This site on the anti-sigma factor antagonist from the Terrabacteria group poses a mixed chemical problem. Its largely helical surface sets leucine, valine, isoleucine and bare glycine backbone among lysines, arginines and a loop asparagine. A binder has to cover the nonpolar parts without burying polar groups that lack a partner.

Target sequence: MEFGEQDAGTYMTLAPEGRLNLISAPPLKARVDDLVREGRTRVVVDLGAVDHIDSSGLGALVGGLKAARQAGGDLRIARAGEQVRAVLKLTNLDRILVPYRTVEEAGHDW

Starting antibody Fv: VH: QVQLVQSGAEVKKPGASVKVSCKASGYTFTSFQIHWVRQAPGQGLEWMGYIDPKDGETKYNEKFKGKATMTSDTSASTAYMELSSLRSDDTAVYYCARFLDYRDIYFAYWGQGTTVTVSS VL: DIVMTQSPSTLSASVGDRVTITCKASQSVAFAFAWYQQKPGKAPKLLISDATDLQSGVPSRFSGSGSGTEFTLTISSLQPDDFATYFCQQYLMVPYTFGQGTKLEIK

Predicted structure:
């Protein structure tokens, strides 16, 4: 599974598209793990092109967040749409995966 | 040290209500949700919901909507759970619990439990 | 709701034994998974968070493994203090759900 990546200097941006589900979640988690191993421990996941997230997608985001934090960094999300924001609120995850309005806002103190 | 201290055991008749308290200390009360978990005799654990003392927001497990009402008093650093229209199958130990840190979602701190017995 | 199923329900073992308890989730919970220990009349005690992360003050004989749908708690050399009931829990999705418990008894 491929998705957009961009090196913003002090952080990396990953931009999955469509559904974040059983198929797309494992490649996303794997890429976050690779970035952390490479020393790139600050990651923004741009959800602007994601229209749906399920438990597998949530698991990838939470797992990536934990991996990045264990390495001294963080994982943040940006541009989450209505469905994603609703799922985060319903699952009580919006406290740890704060949905920033823009990628730049998510990375502004990095 | 973070502590959650619950009110004492209650014996009630069917149809009554009961209000269990959970007094928090050792941290900023409004910074953390208080969750409630029940355990019927010889049974496993069931998450009931939470209250966020910061703004009074609640979320209930659908199973307990209409049965449980969660509130808090920030001036007393105390969370409450009221159970209404008690039935014998509401007999259980009720725990309050808190996450380890504001960024966590697993229960590191637990009250000692409050036994509620509903008998005719 | 995500159903958490533990096995075995009861386990008899002796001091010094290696003990393994398993938990299956009805759908993937990734690493959003915890183990708790509970003794009679006491509140649950958190042992392991994020499937593998041992909590402060928990003896190193406890370990957790797994991800996704299958998880294992291992006690490498059972001690008298370890006879208790153990619960798994997922915290990926609300409602949070627990396994039905595994009672670890002295043989």
């Amino acid at each position: 599974m491929e998705f957009g990546e961009q090196d913003a200097g002090t952080y990396m941006t990953l931009a999955p598209e469509g559904r974040l589900n059983l198929i797309s979640a494992p490649p996303l988690k794997a890429r976050v793990d690779d970035l952390v191993r490479e020393g790139r421990t600050r990651v923004v996941v741009d959800l602007g092109a994601v229209d749906h997230i399920d438990s597998s997608g949530l698991g990838a985001l939470v797992g990536g967040l934990k991996a990045a934090r264990q390495a001294g960094g963080d994982l943040r999300i940006a541009r989450a749409g209505e469905q994603v924001r609703a799922v985060l609120k319903l699952t009580n995850l919006d406290r740890i995966l704060v949905p920033y309005r823009t990628v730049e806002e998510a990375g502004h103190d990095w | 040290q973070v502590q959650l201290v619950q009110s004492g055991a209650e014996v009630k008749k069917p149809g009554a209500s009961v209000k269990v308290s959970c007094k928090a200390s050792g941290y900023t009360f409004t910074s953390f949700q208080i969750h409630w978990v029940r355990q019927a005799p010889g049974q496993g654990l069931e998450w009931m919901g939470y209250i966020d003392p910061k703004d009074g927001e609640t979320k209930y497990n659908e199973k307990f909507k209409g049965k449980a009402t969660m509130t808090s008093d920030t001036s007393a650093s105390t969370a409450y759970m009221e159970l209404s229209s008690l039935r014998s199958d509401d007999t259980a130990v009720y725990y309050c619990a808190r996450f380890l840190d504001y960024r966590d979602i697993y229960f590191a701190y637990w009250g000692q439990g409050t036994t509620v017995t509903v008998s005719s | 709701d995500i159903v958490m199923t533990q096995s075995p329900s009861t386990l008899s073992a002796s001091v010094g034994d290696r003990v393994t308890i398993t938990c299956k989730a009805s759908q993937s919970v990734a690493f959003a998974f915890a183990w708790y220990q509970q003794k009679p009349g006491k509140a649950p005690k958190l042992l392991i968070s994020d499937a593998t992360d041992l909590q402060s003050g928990v003896p190193s004989r406890f370990s957790g493994s797994g991800s996704g749908t299958e998880f294992t708690l291992t006690i490498s050399s059972l001690q008298p203090d370890d006879f208790a009931t153990y619960f798994c829990q997922q915290y990926l999705m609300v409602p949070y759900t627990f396994g039905q418990g595994t009672k670890l008894e002295i043989k």

All structures and binding outcomes here were computed, not measured. Numbering is sequential along each chain. Antibody residues are marked heavy or light, and unmarked residues belong to the target.

## Round 1

With light A30N/Y96H, predicted affinity fell, and the start remained the running best. Light A30 had rested against G59, and light Y96 had hydrogen-bonded to N92. The shorter histidine may not have reached N92, but the variant could not be placed reliably and neither swap was tested alone.

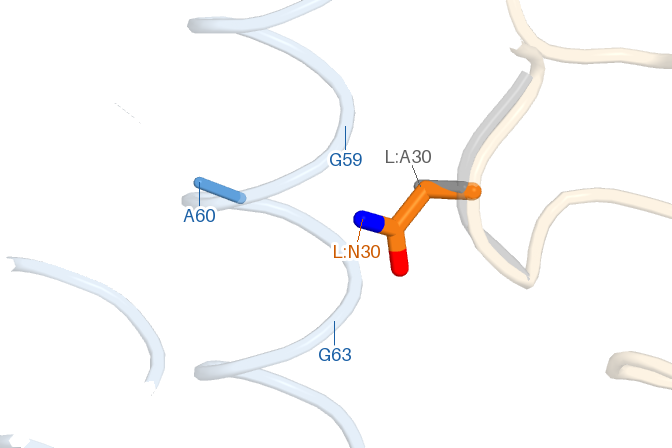
Light A30N near target G59, A60 and G63, with the old side chain gray, the new one orange and the target's residues blue. Only one of the repeated predictions is pictured each time, with dashes for its possible hydrogen bonds; the text goes by what most predictions agree on, which may be fewer bonds.

## Round 2

Heavy Q33E weakened the modelled interaction. The glutamine had hydrogen-bonded to N92. Glutamate has a similar shape but adds a charge and cannot donate a hydrogen bond, which may have spoiled that pairing. The variant's pose was too uncertain to confirm this.

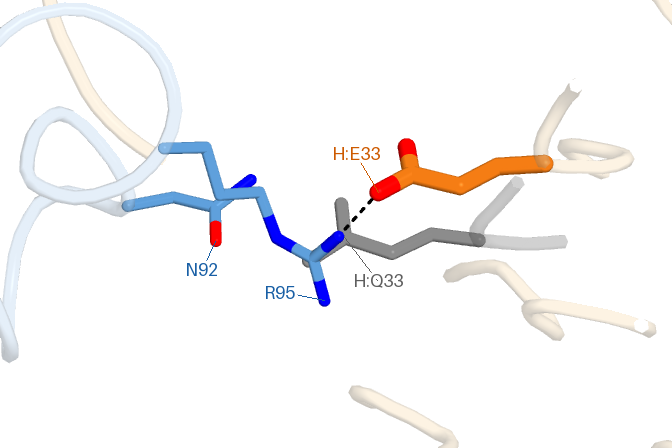
Heavy Q33E beside target N92 and R95.

## Round 3

Heavy Y50H and light D53T together lowered predicted affinity. Heavy Y50 had lain against N92, while light D53 had hydrogen-bonded to Q70. A smaller ring or a lost carboxylate could each have mattered, but no dependable pose emerged.

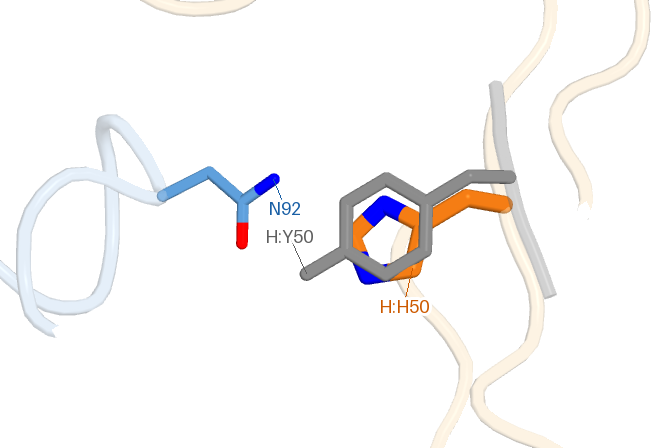
Heavy Y50H next to target N92.

## Round 4

With light V94L, predicted affinity rose sharply, making this the running best. Valine had contacted only T91, whereas leucine reached L90, T91 and N92 in this model. The longer nonpolar side chain probably filled the space along that stretch better.

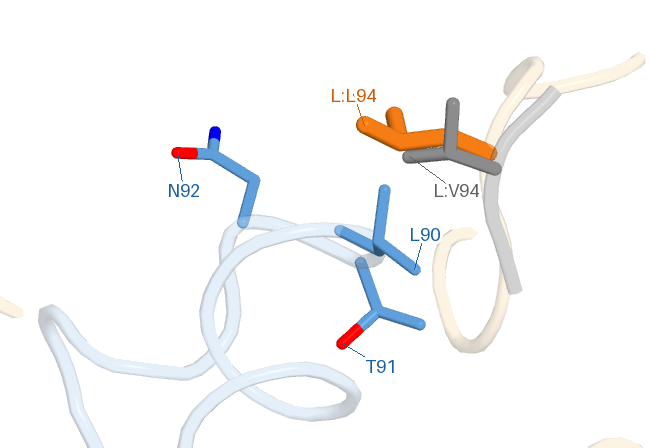
Light V94L with target L90, T91 and N92.

## Round 5

Heavy K59E/Y102D plus light A30S strengthened the modelled interaction, and all three swaps were carried forward. Light S30 stayed against G59 and added a hydrogen bond to its backbone, a plausible source of the gain, though not an isolated one. Heavy E59 gave up the lysine's faint contact with K89 and L90, and heavy 102 still only grazed R95. Elsewhere, heavy F99 and I105 met R95, and light T52 hydrogen-bonded to K66.

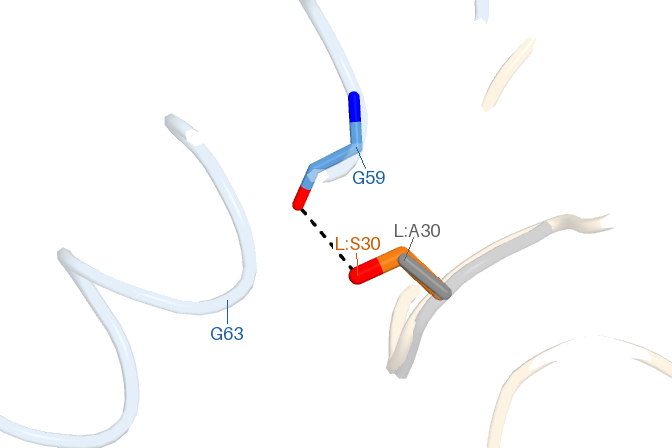
Light A30S beside target G59 and G63.

## Round 6

After heavy E57R/R103Y and light S30G, predicted affinity fell steeply. Heavy 57 exchanged its salt bridge with K89 for one with D94. Heavy R103 had paired with D74 and hydrogen-bonded to R69 and I96, whereas tyrosine leaned on L65 and K66. Light G30 lost its hold on G59. The pose shifted, and gains such as a salt bridge from heavy D102 to R69 apparently did not compensate.

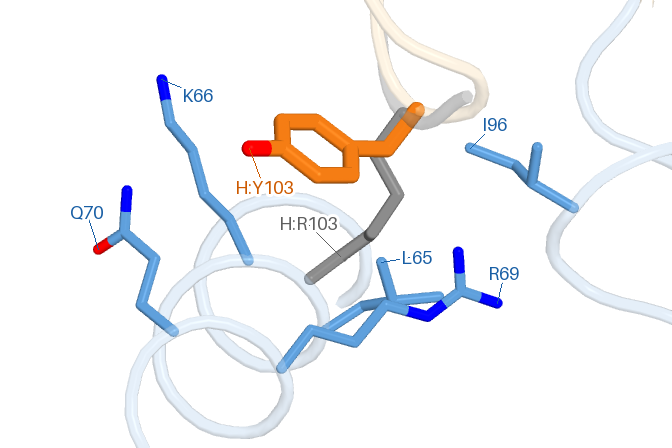
Heavy R103Y among target L65, K66, R69 and I96, with the old binder laid onto the new pose.

## Round 7

Heavy E59K/D102K raised predicted affinity and became the running best. The restored heavy K59 hydrogen-bonded to the backbone of K89, where glutamate had made no lasting contact. Heavy 102 only brushed R95 with either charge. The new bond may explain the gain, since lysine can donate to a backbone carbonyl, but the swaps were not separated.

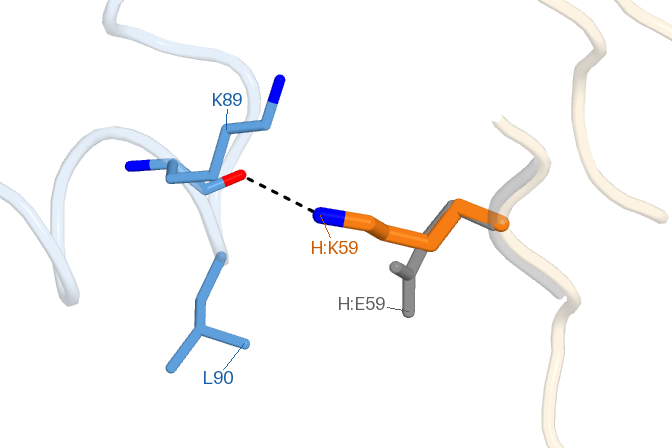
Heavy E59K near target K89 and L90.

## Round 8

With heavy Q33D/K102Y, the modelled interaction got much weaker. Heavy D33 formed a salt bridge with R95 but lost the glutamine's hydrogen bond to N92, and heavy Y102 remained peripheral. Light D50 and D53 also lost bonds to K66. Together with round 2, this suggested that an acid suits heavy 33 poorly.

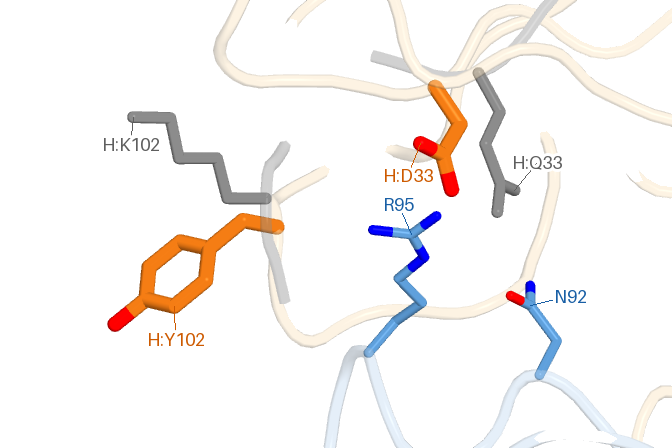
Heavy Q33D/K102Y with target N92 and R95.

## Round 9

Heavy E57Y with light T52W brought a large fall in predicted affinity. Tyrosine lay against K89 but could not keep the salt bridge, and tryptophan skimmed Q70 where threonine had hydrogen-bonded to K66. The bonds from heavy K59 to K89 and light D53 to K66 also went. Both target lysines seemed better served by acidic or small polar partners.

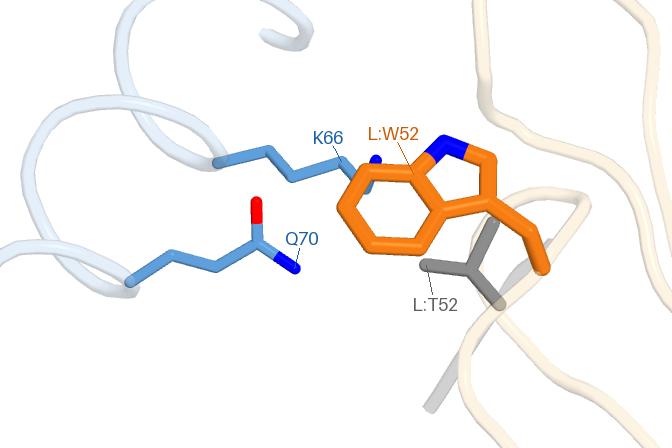
Light T52W near target K66 and Q70.

## Round 10

Heavy D104Q and light S30Q left the modelled interaction far weaker. Heavy 104 stayed in marginal contact with R69 and I96. Light Q30 still touched G59 but lacked the backbone hydrogen bond, perhaps because glutamine was too long to aim at it. Heavy K59 and light T52 lost their hydrogen bonds too.

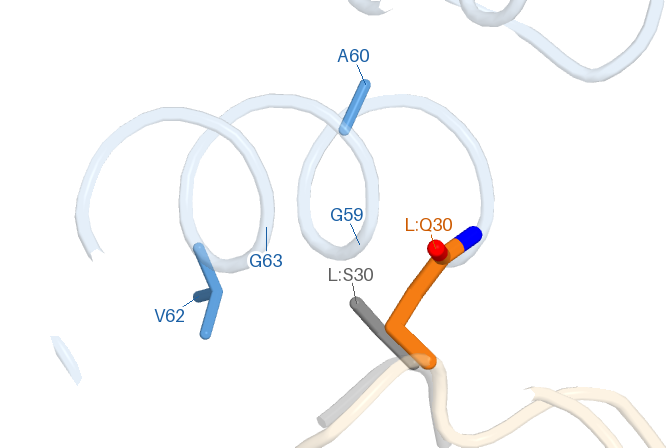
Light S30Q beside target G59, A60, V62 and G63.

## Round 11

With heavy D101G and light Y91W, predicted affinity was about unchanged, so the running best stood. Heavy 101 made no stable contact either way. Light Y91 had just reached L93, while tryptophan covered V62, L93 and I96. Light L92 lost contact with V62, which may have offset the added coverage.

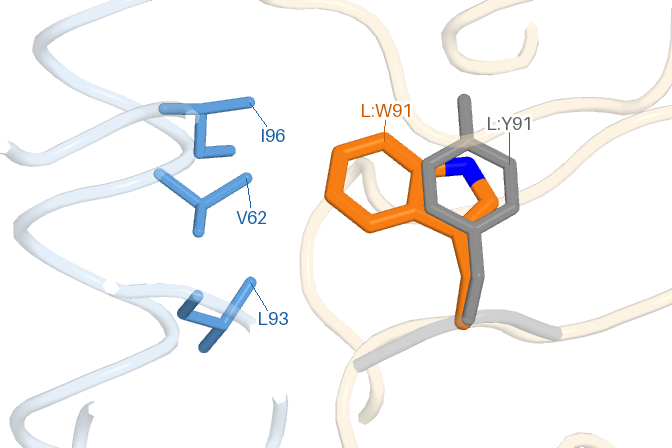
Light Y91W with target V62, L93 and I96.

## Round 12

Light S30K/Y96W greatly lowered predicted affinity. The swaps replaced the hydrogen-bonding partners of the G59 backbone and N92 with larger side chains. Crowding was a possible cause, but there was no trustworthy pose in which to check it.

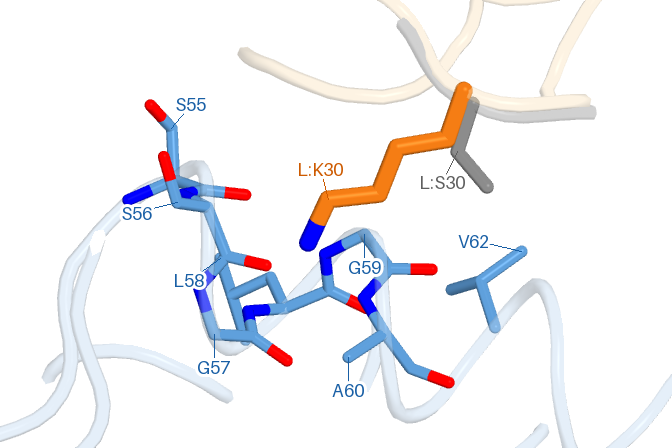
Light S30K near target S55 to A60 and V62, with the variant laid onto the earlier design's pose.

## Round 13

Under heavy R103V/I105W and light M93W, the modelled interaction got weaker. Heavy V103 sat against L65, K66 and R69, without the salt bridge to D74. Heavy W105 extended the I96 contact to V62 and L93, and light W93 added L58, V87 and L90 to S55 and T91. The pose shifted, however, and heavy E57 and light S30 lost their bonds. Broader nonpolar contact apparently did not repay the polar losses.

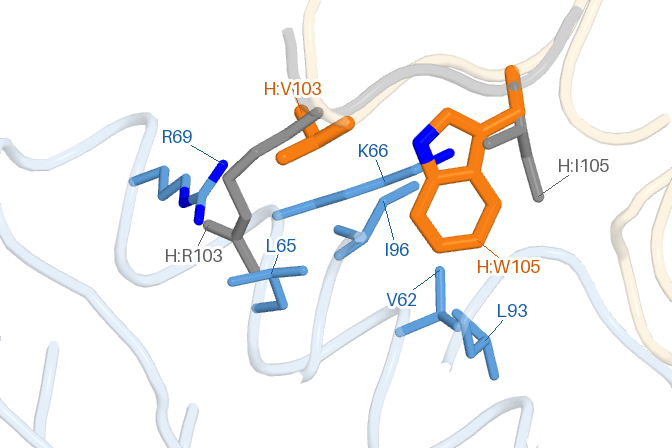
Heavy R103V/I105W among target V62, L65, K66, R69, L93 and I96, with the old binder laid onto the new pose.

## Round 14

Heavy Y50T/K59W sent predicted affinity down sharply. Threonine lost the tyrosine's contact with N92, probably for lack of reach. Tryptophan merely grazed K89, whose backbone the lysine had hydrogen-bonded. Either loss could have dominated.

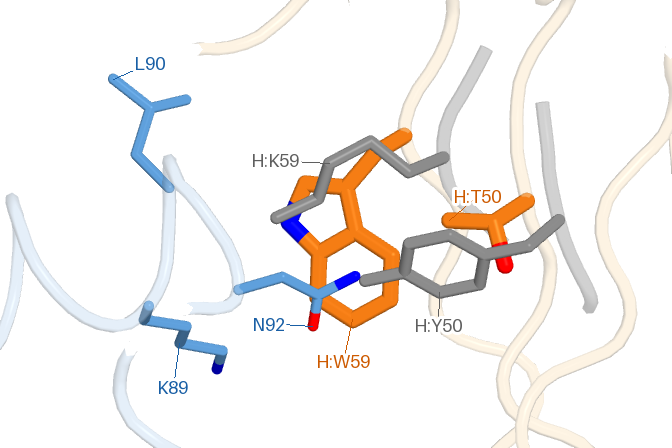
Heavy Y50T/K59W with target K89, L90 and N92.

## Round 15

Heavy H35N/I105V with light D53N weakened the modelled interaction. Heavy 35 lost its slight contact with N92, and the shorter heavy V105 met R95 instead of I96. Light N53 reduced the salt bridge with K66 to a hydrogen bond, plausibly a poorer match for that positive charge.

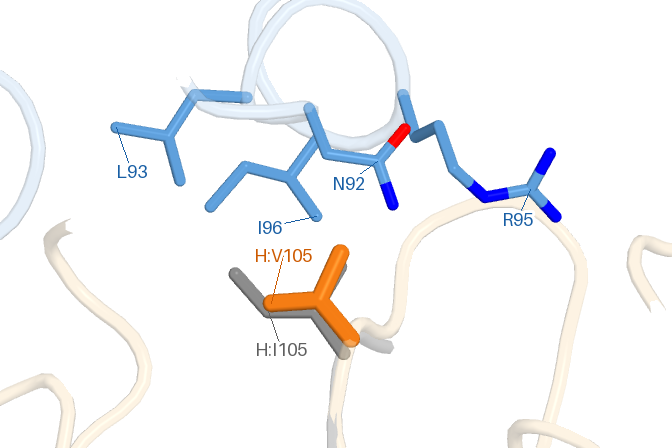
Heavy I105V near target N92, L93, R95 and I96.

## Round 16

Light L92M left predicted affinity roughly level and was not kept. Methionine covered L58, G59 and V62 just as leucine had, suggesting that either nonpolar chain fitted. Elsewhere, heavy D52 gained a salt bridge with R95, and light M93 lost touch with T91.

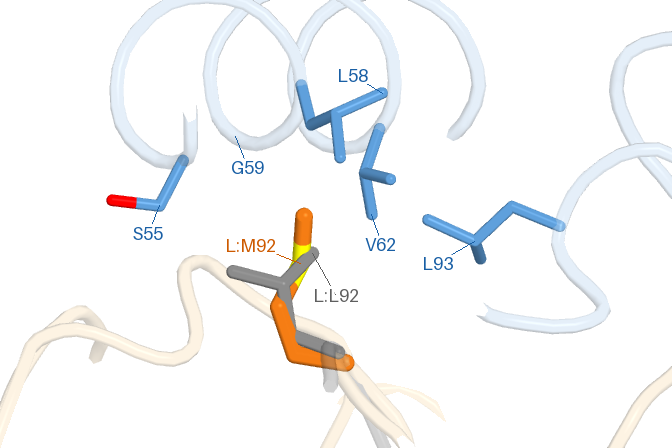
Light L92M beside target L58, G59 and V62.

## Round 17

With heavy Q33S/E57W and light L92F, the modelled interaction became much weaker. The heavy swaps removed a hydrogen-bond partner of N92 and the acid paired with K89. The light swap put a rigid ring where leucine had met L58, G59 and V62. No reliable pose was found, so the cause remained open.

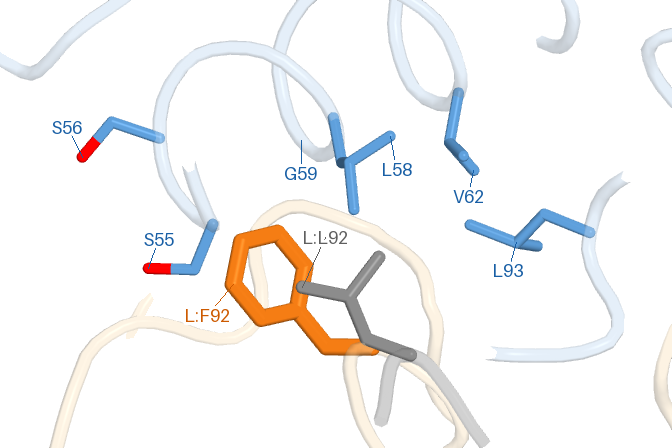
Light L92F near target L58, G59, V62 and L93.

## Round 18

Heavy E57G/R103Y made predicted affinity fall a long way. Glycine abandoned the salt bridge with K89. Tyrosine contacted L65, R69 and I96 and hydrogen-bonded to R69, but could not replace arginine's charge pairing with D74. Heavy K59 and light S30 also lost hydrogen bonds. As in round 6, both salt bridges went together, so their separate contributions remained unknown.

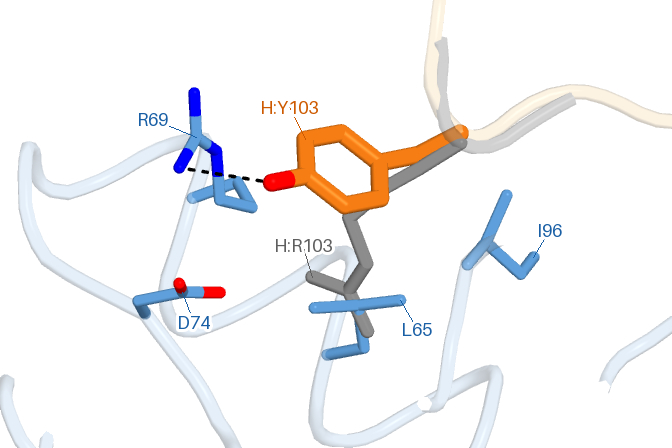
Heavy R103Y among target L65, R69, D74 and I96, with the old binder laid onto the new pose.

## The overall best

The running best from round 7 finished on top, with predicted affinity far above the start. Its net changes were heavy Y102K and light A30S/V94L.

Final sequence: VH: QVQLVQSGAEVKKPGASVKVSCKASGYTFTSFQIHWVRQAPGQGLEWMGYIDPKDGETKYNEKFKGKATMTSDTSASTAYMELSSLRSDDTAVYYCARFLDKRDIYFAYWGQGTTVTVSS VL: DIVMTQSPSTLSASVGDRVTITCKASQSVSFAFAWYQQKPGKAPKLLISDATDLQSGVPSRFSGSGSGTEFTLTISSLQPDDFATYFCQQYLMLPYTFGQGTKLEIK

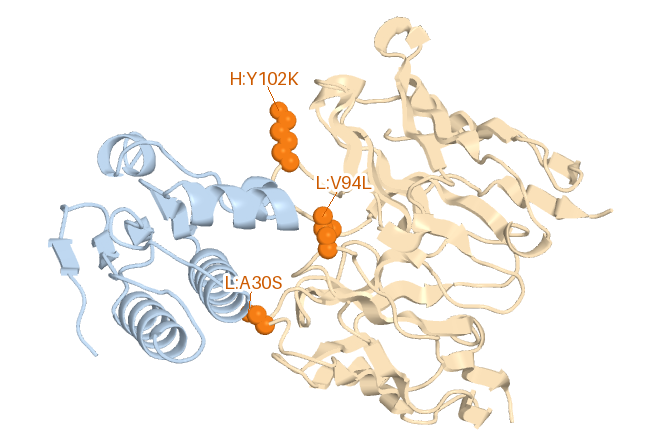
The whole final complex, with the target pale blue, the binder pale orange and the side chains that differ from the start as orange spheres.

## What the target wants

The predictions favored leucine over valine at light 94, beside T91, the only gain traced to a single swap. They also favored designs with serine at light 30, whose small hydroxyl side chain suits the accessible backbone of G59. Light 92 accepted leucine or methionine, and light M93 and heavy I105 supplied further nonpolar cover.

The favored polar arrangement, inferred mostly from combined swaps, surrounded N92 with an amide at heavy 33 and tyrosines at heavy 50 and light 96. It gave K89 an acid at heavy 57 and a donor for its backbone at heavy 59. K66 was met by light D50, T52 and D53, and D74 by arginine at heavy 103, despite the like charge of nearby R69.

The predictions argued against acids at heavy 33, long side chains at light 30, and trading salt bridges or hydrogen bonds for aromatic bulk. No variant that added a tryptophan raised predicted affinity, even where the ring touched more of the target.